A minibinder against a Pseudonocardia anti-sigma factor antagonist

The starting design was a 74-residue helical minibinder directed at an anti-sigma factor antagonist from Pseudonocardia. All structures and binding effects described here were predicted by computer, not measured at the bench.

Target sequence: MKPAGDELRPDGCEPTAGYPRQEQLIDVRRIDRPDAVVVAVSGAVDILTAPRLRAAVAVALERPDGRPVLVDLTDVKFFGSPGLNVLAESAEQASAKPGFQPLRVVVDSNRPVLRPIELTGYDAILALYHDIEDAVSGKSFN

Starting design: SYSLYDLVEIFFYKKFDEALAIAKAKGDFELVEKLLKEYSNLVDDLEDIEDTQDPEDIIKIAKKYISILKKLQQ

Computed backbone of the complex, before any changes:
């Protein structure tokens, strides 16, 4: 039994048997907080899984209800170049919204994600945060 | 400008990205898990020497993961 953050899955909620290989690779969840919409990601983001990240962020950006949109990558094990492209594309989409709230990326010191961002120079265009609390308060570390 | 450390890091990032894509396209999810584990090990090894970046240590890490990738992709 593996704990999943702060919440256990209910009994009777059968794991999605239709996704055995895809569920092994990535998990993307939307978490609605009073102060933020969080797109939480775990596993690996690559050419096969990046479309799920893209779709989740796009939905969050369309209906934030006045809240910032946070992409939480602190549990990601590999962040391939398609993931970097999604982040850059999504940041551009966020900047095009009325009232401009930059997309906020929570990465902490998770090096499988942070180092690709730094090495490609995307840290110049992405707002990066250590944790959700910093992201909500707008305290980027870059 | 990139240090030797950065260049080796970029090289392996690209190699693992490619290897993972190929493994996933083949449906070889056992290999995907092995690749993710070895990438985690590489990240740890590079972090351990980040403060000093001794070229001998960097080269040793590079040789190690070149060998690992060759074995996994045969």
């Amino acid at each position: 039994m593996k704990p999943a953050g702060d919440e256990l899955r209910p009994d009777g909620c059968e794991p999605t048997a239709g996704y055995p290989r895809q569920e092994q690779l990535i998990d993307v969840r939307r978490i609605d907080r009073p102060d933020a919409v969080v797109v939480a990601v775990s596993g690996a983001v690559d050419i096969l899984t990046a479309p799920r990240l893209r779709a989740a962020v796009a939905v969050a950006l369309e209906r934030p209800d006045g809240r910032p949109v946070l992409v939480d990558l602190t549990d990601v094990k590999f962040f391939g170049s398609p993931g970097l492209n999604v982040l850059a594309e999504s940041a551009e989409q966020a900047s095009a919204k009325p009232g401009f709230q930059p997309l906020r990326v929570v990465v902490d010191s998770n090096r499988p994600v942070l180092r690709p961002i730094e090495l490609t120079g995307y840290d110049a265009i992405l707002a990066l945060y250590h944790d959700i609390e910093d992201a909500v308060s707008g305290k980027s570390f870059n | 400008s990139y240090s030797l450390y950065d260049l080796v890091e970029i090289f392996f990032y690209k190699k693992f990205d490619e290897a993972l894509a190929i493994a996933k396209a083949k449906g070889d999810f056992e290999l995907v898990e092995k690749l993710l584990k070895e990438y985690s090990n590489l990240v740890d090894d590079l972090e351990d020497i980040e403060d000093t970046q001794d070229p001998e240590d960097i080269i040793k890490i590079a040789k190690k993961y070149i060998s690992i990738l060759k074995k996994l992709q045969q």

Two binder helices lay across the target. From the first, Asp6 and Glu9 formed salt bridges with target Arg115 and joined Ile10 around target Leu119. Binder Tyr13 rested on the target's Phe78–Gly80 loop, Asp17 and Leu20 met target Phe78, and Lys24 paired with target Asp46. The second helix ran from Phe29, beside target Leu25, past Tyr39, on target Phe78 and Pro112, to Glu47 and Glu50 at target Arg111. Each candidate was made from the best design so far, called the parent sequence, and compared with it.

1. The E9Q variant was predicted to lose much of its affinity for the target. Binder Glu9 had formed a salt bridge with target Arg115 while lying against Leu119. Glutamine kept the leucine contact but offered the arginine only a neutral hydrogen bond, and distant contacts with target Leu25 and Arg21 also lapsed. Since the two side chains are almost the same size, the missing charge was the likely cause.

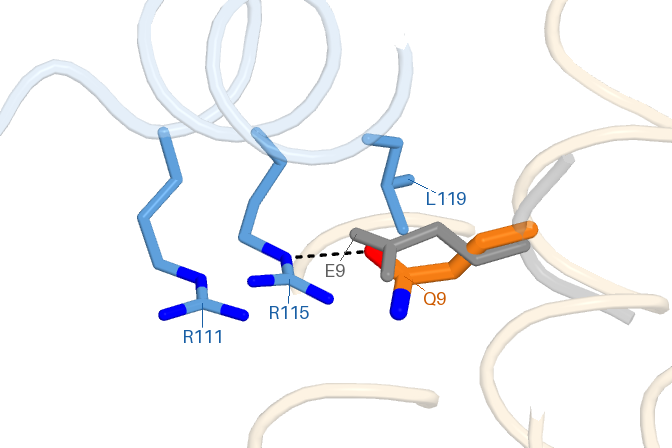
E9Q beside target Arg111, Arg115 and Leu119, with the old side chain in gray, the new one in orange and target residues in blue. Each close-up shows one of several predicted models, with close polar atoms joined by dashes; the text goes by what most predictions agree on, which may be fewer bonds.

2. The predicted affinity conferred by Y13T and E33L together trailed far behind that of the parent sequence. Binder Tyr13 had covered target Phe78, Phe79, Gly80 and Pro116 and hydrogen-bonded to the backbone of Phe79 and Ser81, whereas Glu33 had only grazed target Gln24. The candidate could not be placed reliably on the target. Loss of the large ring seemed the likelier cause, but the two changes were not separated.

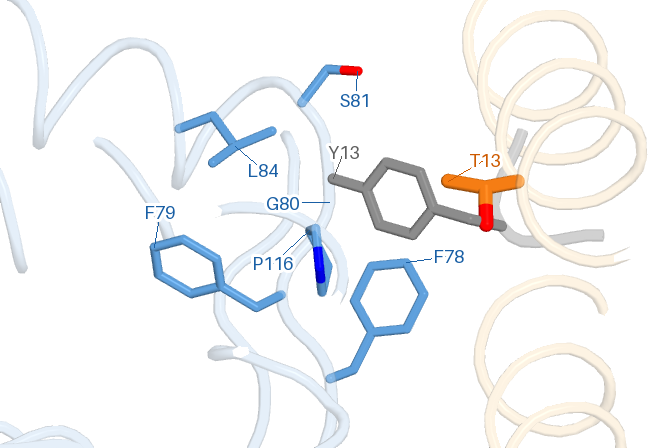
Y13T with target Phe78, Phe79, Gly80, Ser81 and Pro116.

3. Introduced into the parent sequence, K24Y produced a predicted gain in binding. Binder Lys24 had lain against target Leu25 and Leu48 and formed a salt bridge with Asp46. Tyrosine kept all these neighbors and met the aspartate through a hydrogen bond, while binder Phe29 shifted from target Arg21 to Pro20. An uncharged hydrogen-bond donor may have suited this leucine-flanked site better, since a charge is costly to shield from water. K24Y was carried forward.

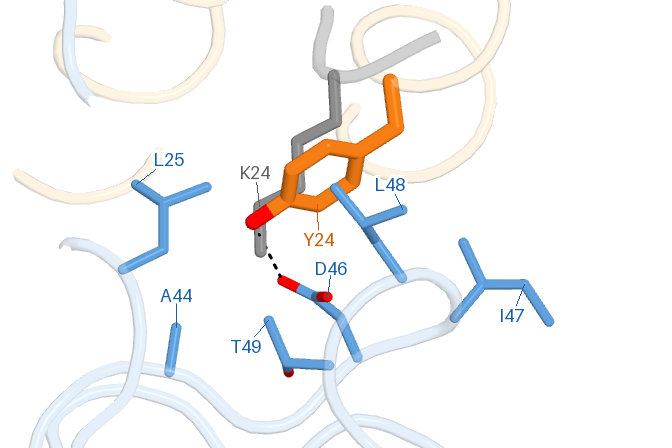
K24Y among target Leu25, Asp46 and Leu48.

4. The Y39A variant was predicted to lose affinity. Binder Tyr39 had spanned target Phe78 and Pro112, and alanine reached only the former. Binder Tyr13 and Asp17 also lost their contact with Phe78, and Tyr13 its contact with Phe79. The ring at position 39 therefore appeared to help seat the first helix as well as its own.

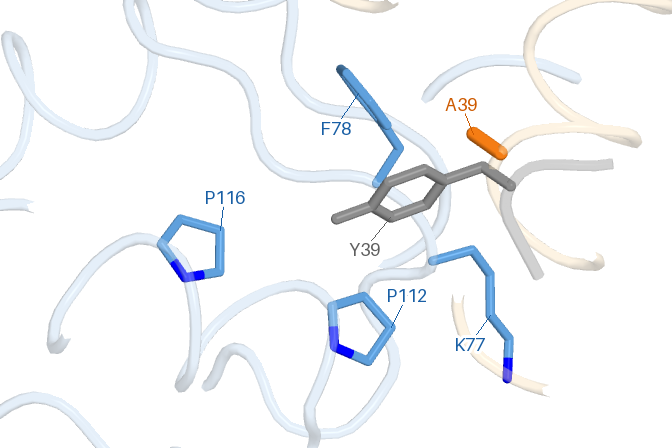
Y39A near target Phe78 and Pro112.

5. The modelled affinity conferred by D17F fell far short of that of the parent sequence. In the parent, binder Asp17 touched target Phe78 and Gly80 and hydrogen-bonded to both the backbone and the side chain of Ser81. Phenylalanine extended the contact to target Pro82 but could make no such bonds. The added nonpolar surface apparently did not repay the loss of a polar partner for the serine.

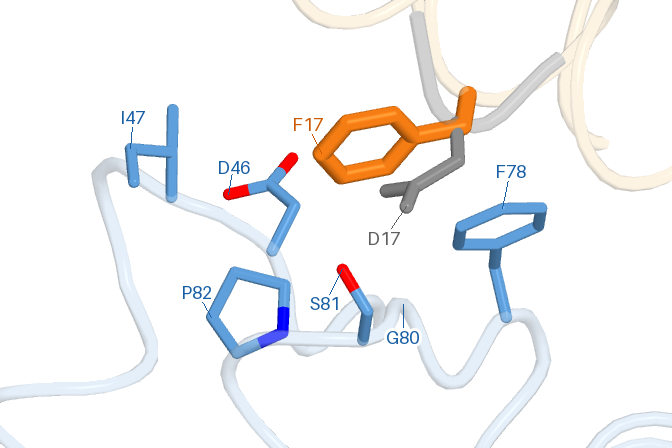
D17F with target Phe78, Gly80, Ser81 and Pro82.

6. Made in the parent sequence, F29Y produced no net change in predicted binding. Either ring at binder position 29 rested against target Pro20 and Leu25, and the added hydroxyl found no partner on the target. Elsewhere, a hydrogen bond from binder Tyr5 to target Arg111 disappeared without evident cost. Phe29 was retained.

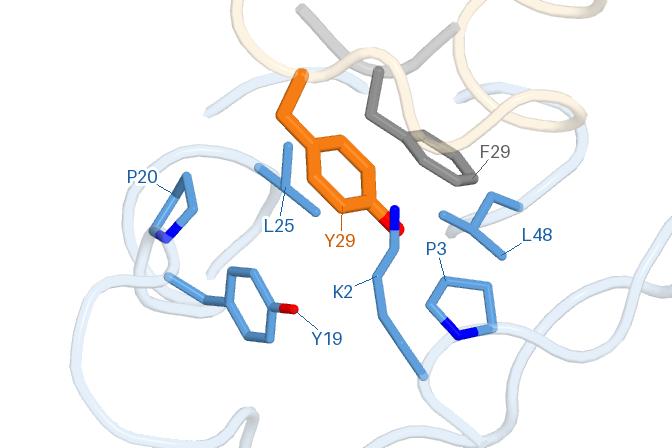
F29Y next to target Pro20 and Leu25.

7. The L20E variant was expected to lose affinity heavily. Binder Leu20 had lain against target Phe78, and with glutamate in its place no dependable arrangement of the complex emerged. A carboxylate pressed against an aromatic ring gives up water for little return, which may explain the result, although there were no reliable new contacts to confirm it.

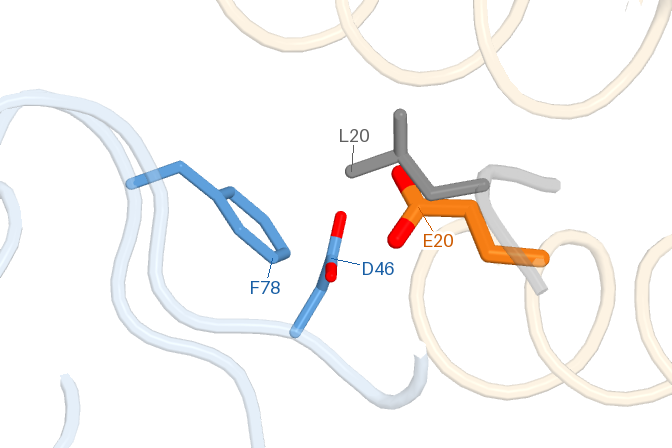
L20E near target Asp46 and Phe78.

8. The computed affinity conferred by Y13F trailed that of the parent sequence. Phenylalanine at binder position 13 still covered target Phe78, Phe79, Gly80 and Pro116, and it also touched Leu84. Lacking the hydroxyl, however, it lost the hydrogen bonds to the backbone of Phe79 and Ser81. The comparison suggested that this site favored a ring with a polar group for the target's main chain.

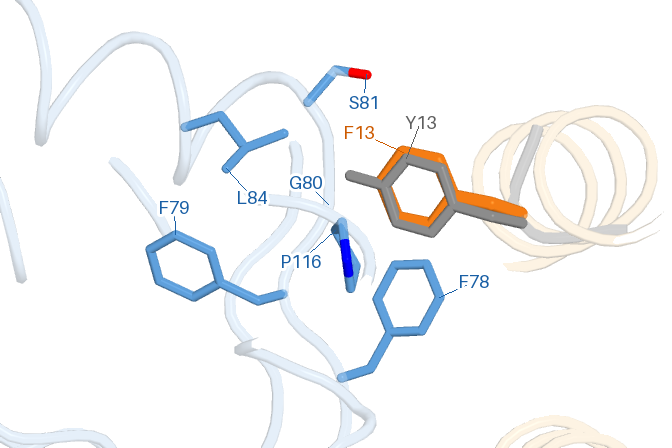
Y13F against target Phe78, Phe79, Gly80, Ser81, Leu84 and Pro116.

9. Introduced into the parent sequence, G27M left predicted binding essentially unchanged. Gly27 sat in the loop between the binder's interface helices and had no consistent contact with the target. Methionine merely brushed target Gln22, probably too lightly to matter, and the change was not kept.

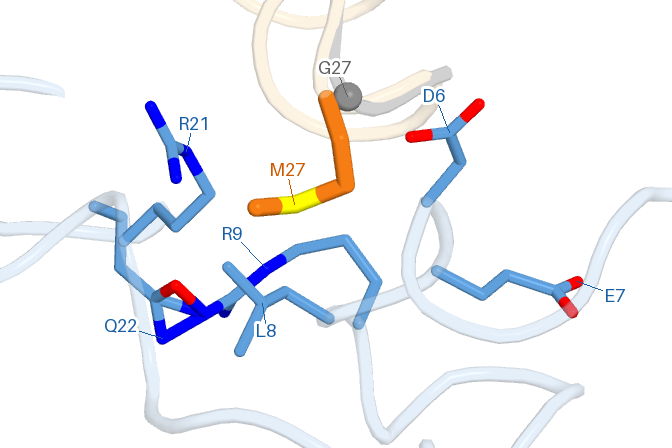
G27M, with the old binder laid onto the new pose, near target Arg21 and Gln22.

10. The variant carrying D17V and E33L was predicted to suffer a large loss of affinity. Valine at binder position 17 kept the contact with target Phe78 but gave up Gly80 and the hydrogen bonds to Ser81, and binder Tyr13 slipped off Phe78. Leu33 touched target Pro20, as Glu33 had in this parent. The contacts pointed toward position 17, though a cost from E33L could not be excluded.

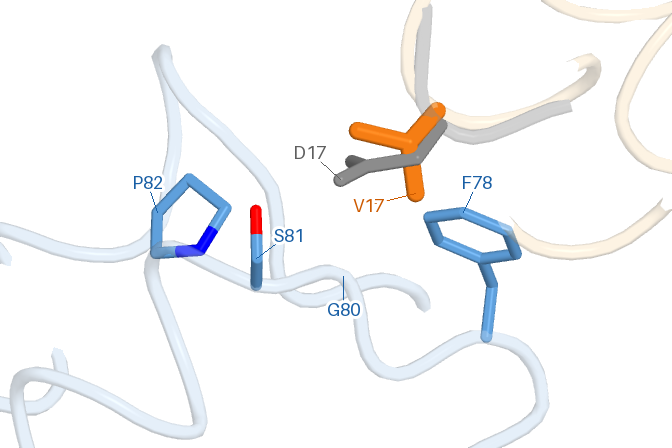
D17V with target Phe78, Gly80, Ser81 and Pro82.

11. The predicted affinity conferred by Y13W and E30D together exceeded that of the parent sequence. Tryptophan at binder position 13 kept the hydrogen bond to the backbone of target Phe79 and lost the one to Ser81. Its larger ring lay against Ser81, Leu84 and Thr120 as well as Phe78, Gly80 and Pro116, and binder Phe16 came to touch Phe78. Glu30 had only skimmed target Tyr19, and Asp30 made no lasting contact. An indole that filled more of the site while still donating a hydrogen bond was a plausible source of the gain, but neither change was tested alone. Both were carried forward.

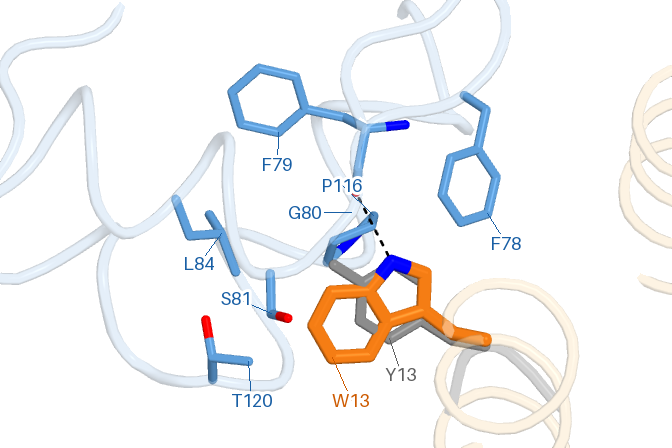
Y13W among target Phe78, Phe79, Ser81, Leu84, Pro116 and Thr120.

12. Placed in the parent sequence, D17W produced a predicted loss in binding. The tryptophan lay against target Phe78, Ser81 and Pro82 without replacing the aspartate's hydrogen bonds to Ser81, and binder Phe16 and Leu36 drew away from Phe78. As with phenylalanine, bulk seemed a poor substitute for a hydrogen-bond acceptor, though the contacts did not show why this penalty was smaller.

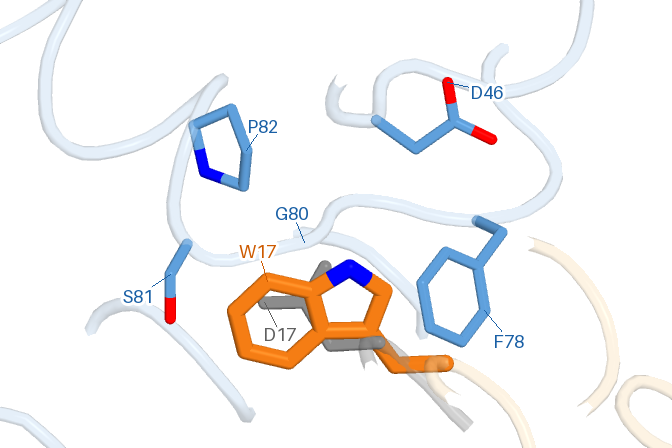
D17W with target Phe78, Gly80, Ser81 and Pro82.

13. The E9N variant was predicted to lose a great deal of affinity. In this parent, binder Glu9 formed salt bridges with both target Arg111 and Arg115, whereas the shorter, neutral asparagine made only a glancing contact with Leu119. Binder Asp6 also lost its bridge to Arg115. New bridges from binder Glu47 to Arg111 and from Glu50 to Arg115 evidently did not compensate. Together with E9Q, this implied a need for negative charge at position 9 itself.

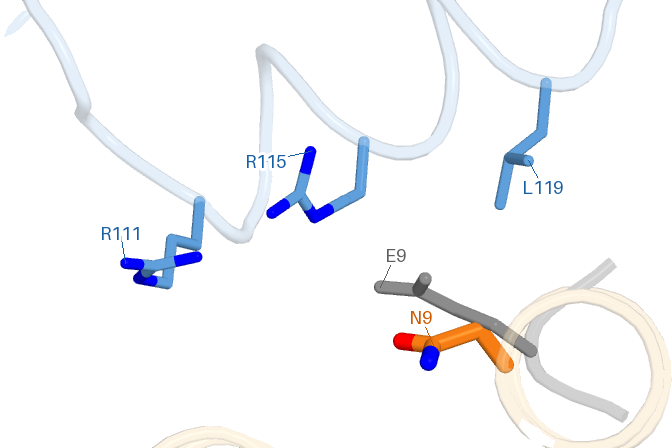
E9N beside target Arg111, Arg115 and Leu119.

14. The modelled affinity conferred by Y24S roughly equaled that of the parent sequence. Serine at binder position 24 gave up target Leu25 but still touched Leu48 and hydrogen-bonded to Asp46. This suggested that the earlier advantage over lysine had owed more to a neutral hydroxyl than to the aromatic ring. Tyr24 stayed in the parent sequence.

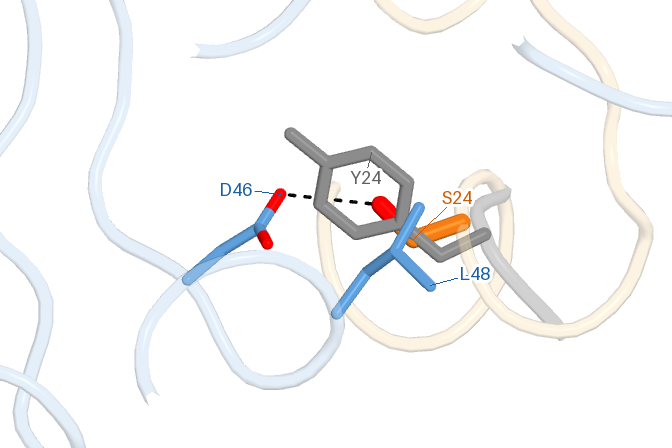
Y24S, with the old binder laid onto the new pose, beside target Asp46 and Leu48.

15. Introduced together, Y2F and E33Q produced no net change in predicted binding. Binder Tyr2 had hydrogen-bonded to the backbone of target Leu119, and phenylalanine rested against that residue instead. Glu33 had made no regular contact in this parent, and Gln33 only grazed target Pro20 and Leu25. Both positions appeared tolerant, although opposing effects could have canceled. Neither change was kept.

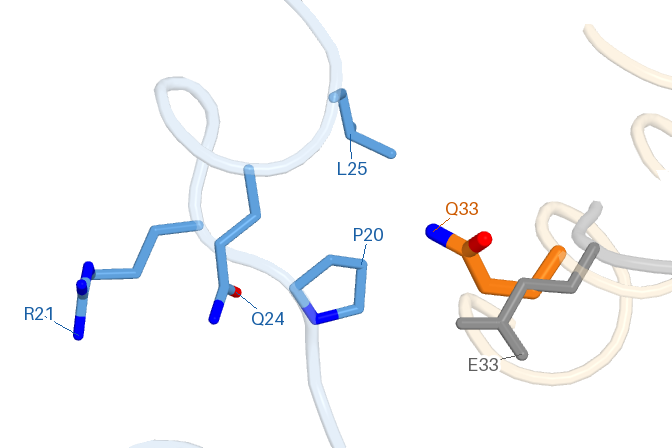
E33Q near target Pro20, Arg21, Gln24 and Leu25.

16. The Y39K variant was expected to lose affinity by a wide margin. Like alanine, lysine at binder position 39 touched target Phe78 but not Pro112. Binder Trp13, Phe16 and Asp17 all lost contact with Phe78, again suggesting that Tyr39 supported the cluster around that ring. A positive charge in these nonpolar surroundings may have added to the cost.

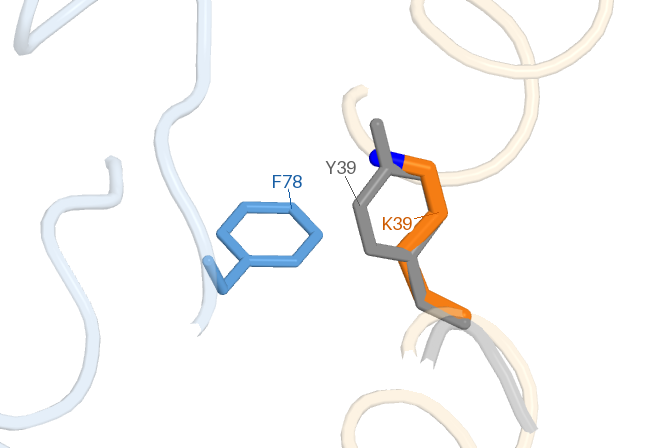
Y39K, with the old binder laid onto the new pose, next to target Phe78.

17. The predicted affinity conferred by D17E exceeded that of the parent sequence. Glutamate at binder position 17 kept the contacts with target Phe78 and Gly80 and the hydrogen bond to the Ser81 backbone. It gave up its other bond to Ser81, but binder Lys14 now hydrogen-bonded to that serine. Binder Phe29 regained target Arg21, while Phe16 and Leu36 left Phe78. The longer acid may have reached the backbone more comfortably, and glutamate generally suits a helix better than aspartate does. D17E was carried forward.

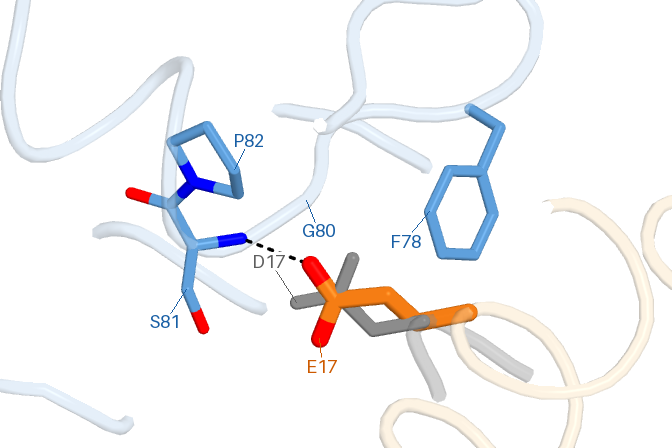
D17E with target Phe78, Gly80, Ser81 and Pro82.

18. Introduced into the parent sequence, E47D made no appreciable difference to predicted binding. Binder Glu47 had lain against target Arg111, and aspartate added a salt bridge to that contact, while binder Phe29 lost target Arg21. The arginine already had a partner in binder Glu50, so another ion pair may have been worth little. The change was not kept.

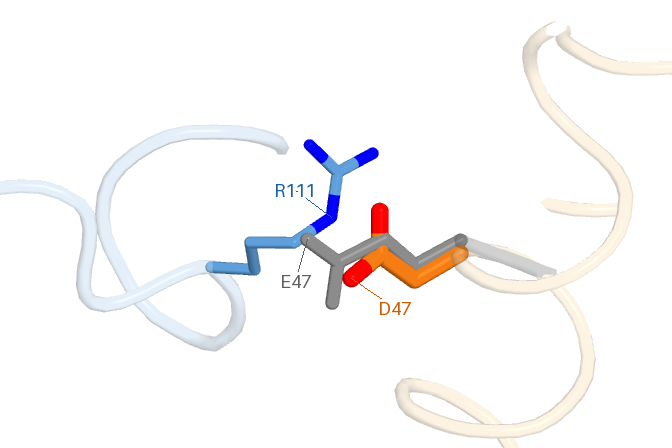
E47D beside target Arg111.

The best design overall was candidate 17, which carried Y13W, D17E, K24Y and E30D. It had a confidently modelled interface and was predicted to bind far better than the starting design.

Final design: SYSLYDLVEIFFWKKFEEALAIAYAKGDFDLVEKLLKEYSNLVDDLEDIEDTQDPEDIIKIAKKYISILKKLQQ

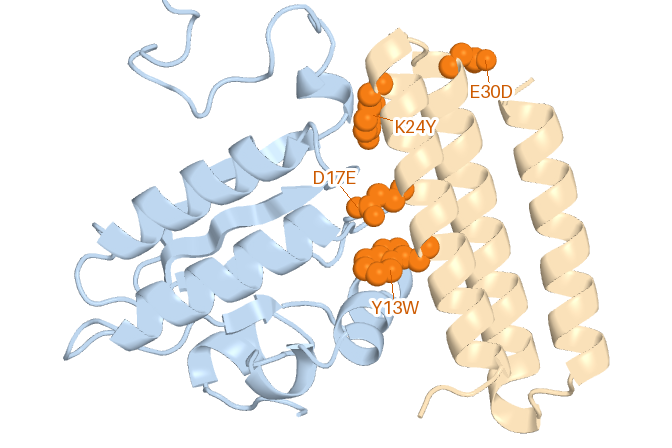
The whole final complex, with the target in pale blue, the binder in pale orange and the side chains that differ from the start as orange spheres.

The predictions favored a binder built around the target's Phe78–Ser81 segment. Binder position 13 called for a large ring able to hydrogen-bond to the Phe79 backbone, and the best design had tryptophan there. Position 17 called for an acid facing Ser81, with glutamate ahead of aspartate. Nonpolar Leu20 and aromatic Tyr39 completed the enclosure of target Phe78. On one flank, binder position 9 needed its negative charge opposite target Arg115, and on the other, position 24 did best with a neutral hydroxyl for target Asp46. Binder positions 27, 29 and 47 tolerated the changes tried but gained nothing from them. The predictions weighed against neutralizing Glu9, putting nonpolar side chains at 17, removing the ring or its hydrogen-bond donor at 13, shrinking Tyr39, and placing charge against target Phe78 from position 20 or 39.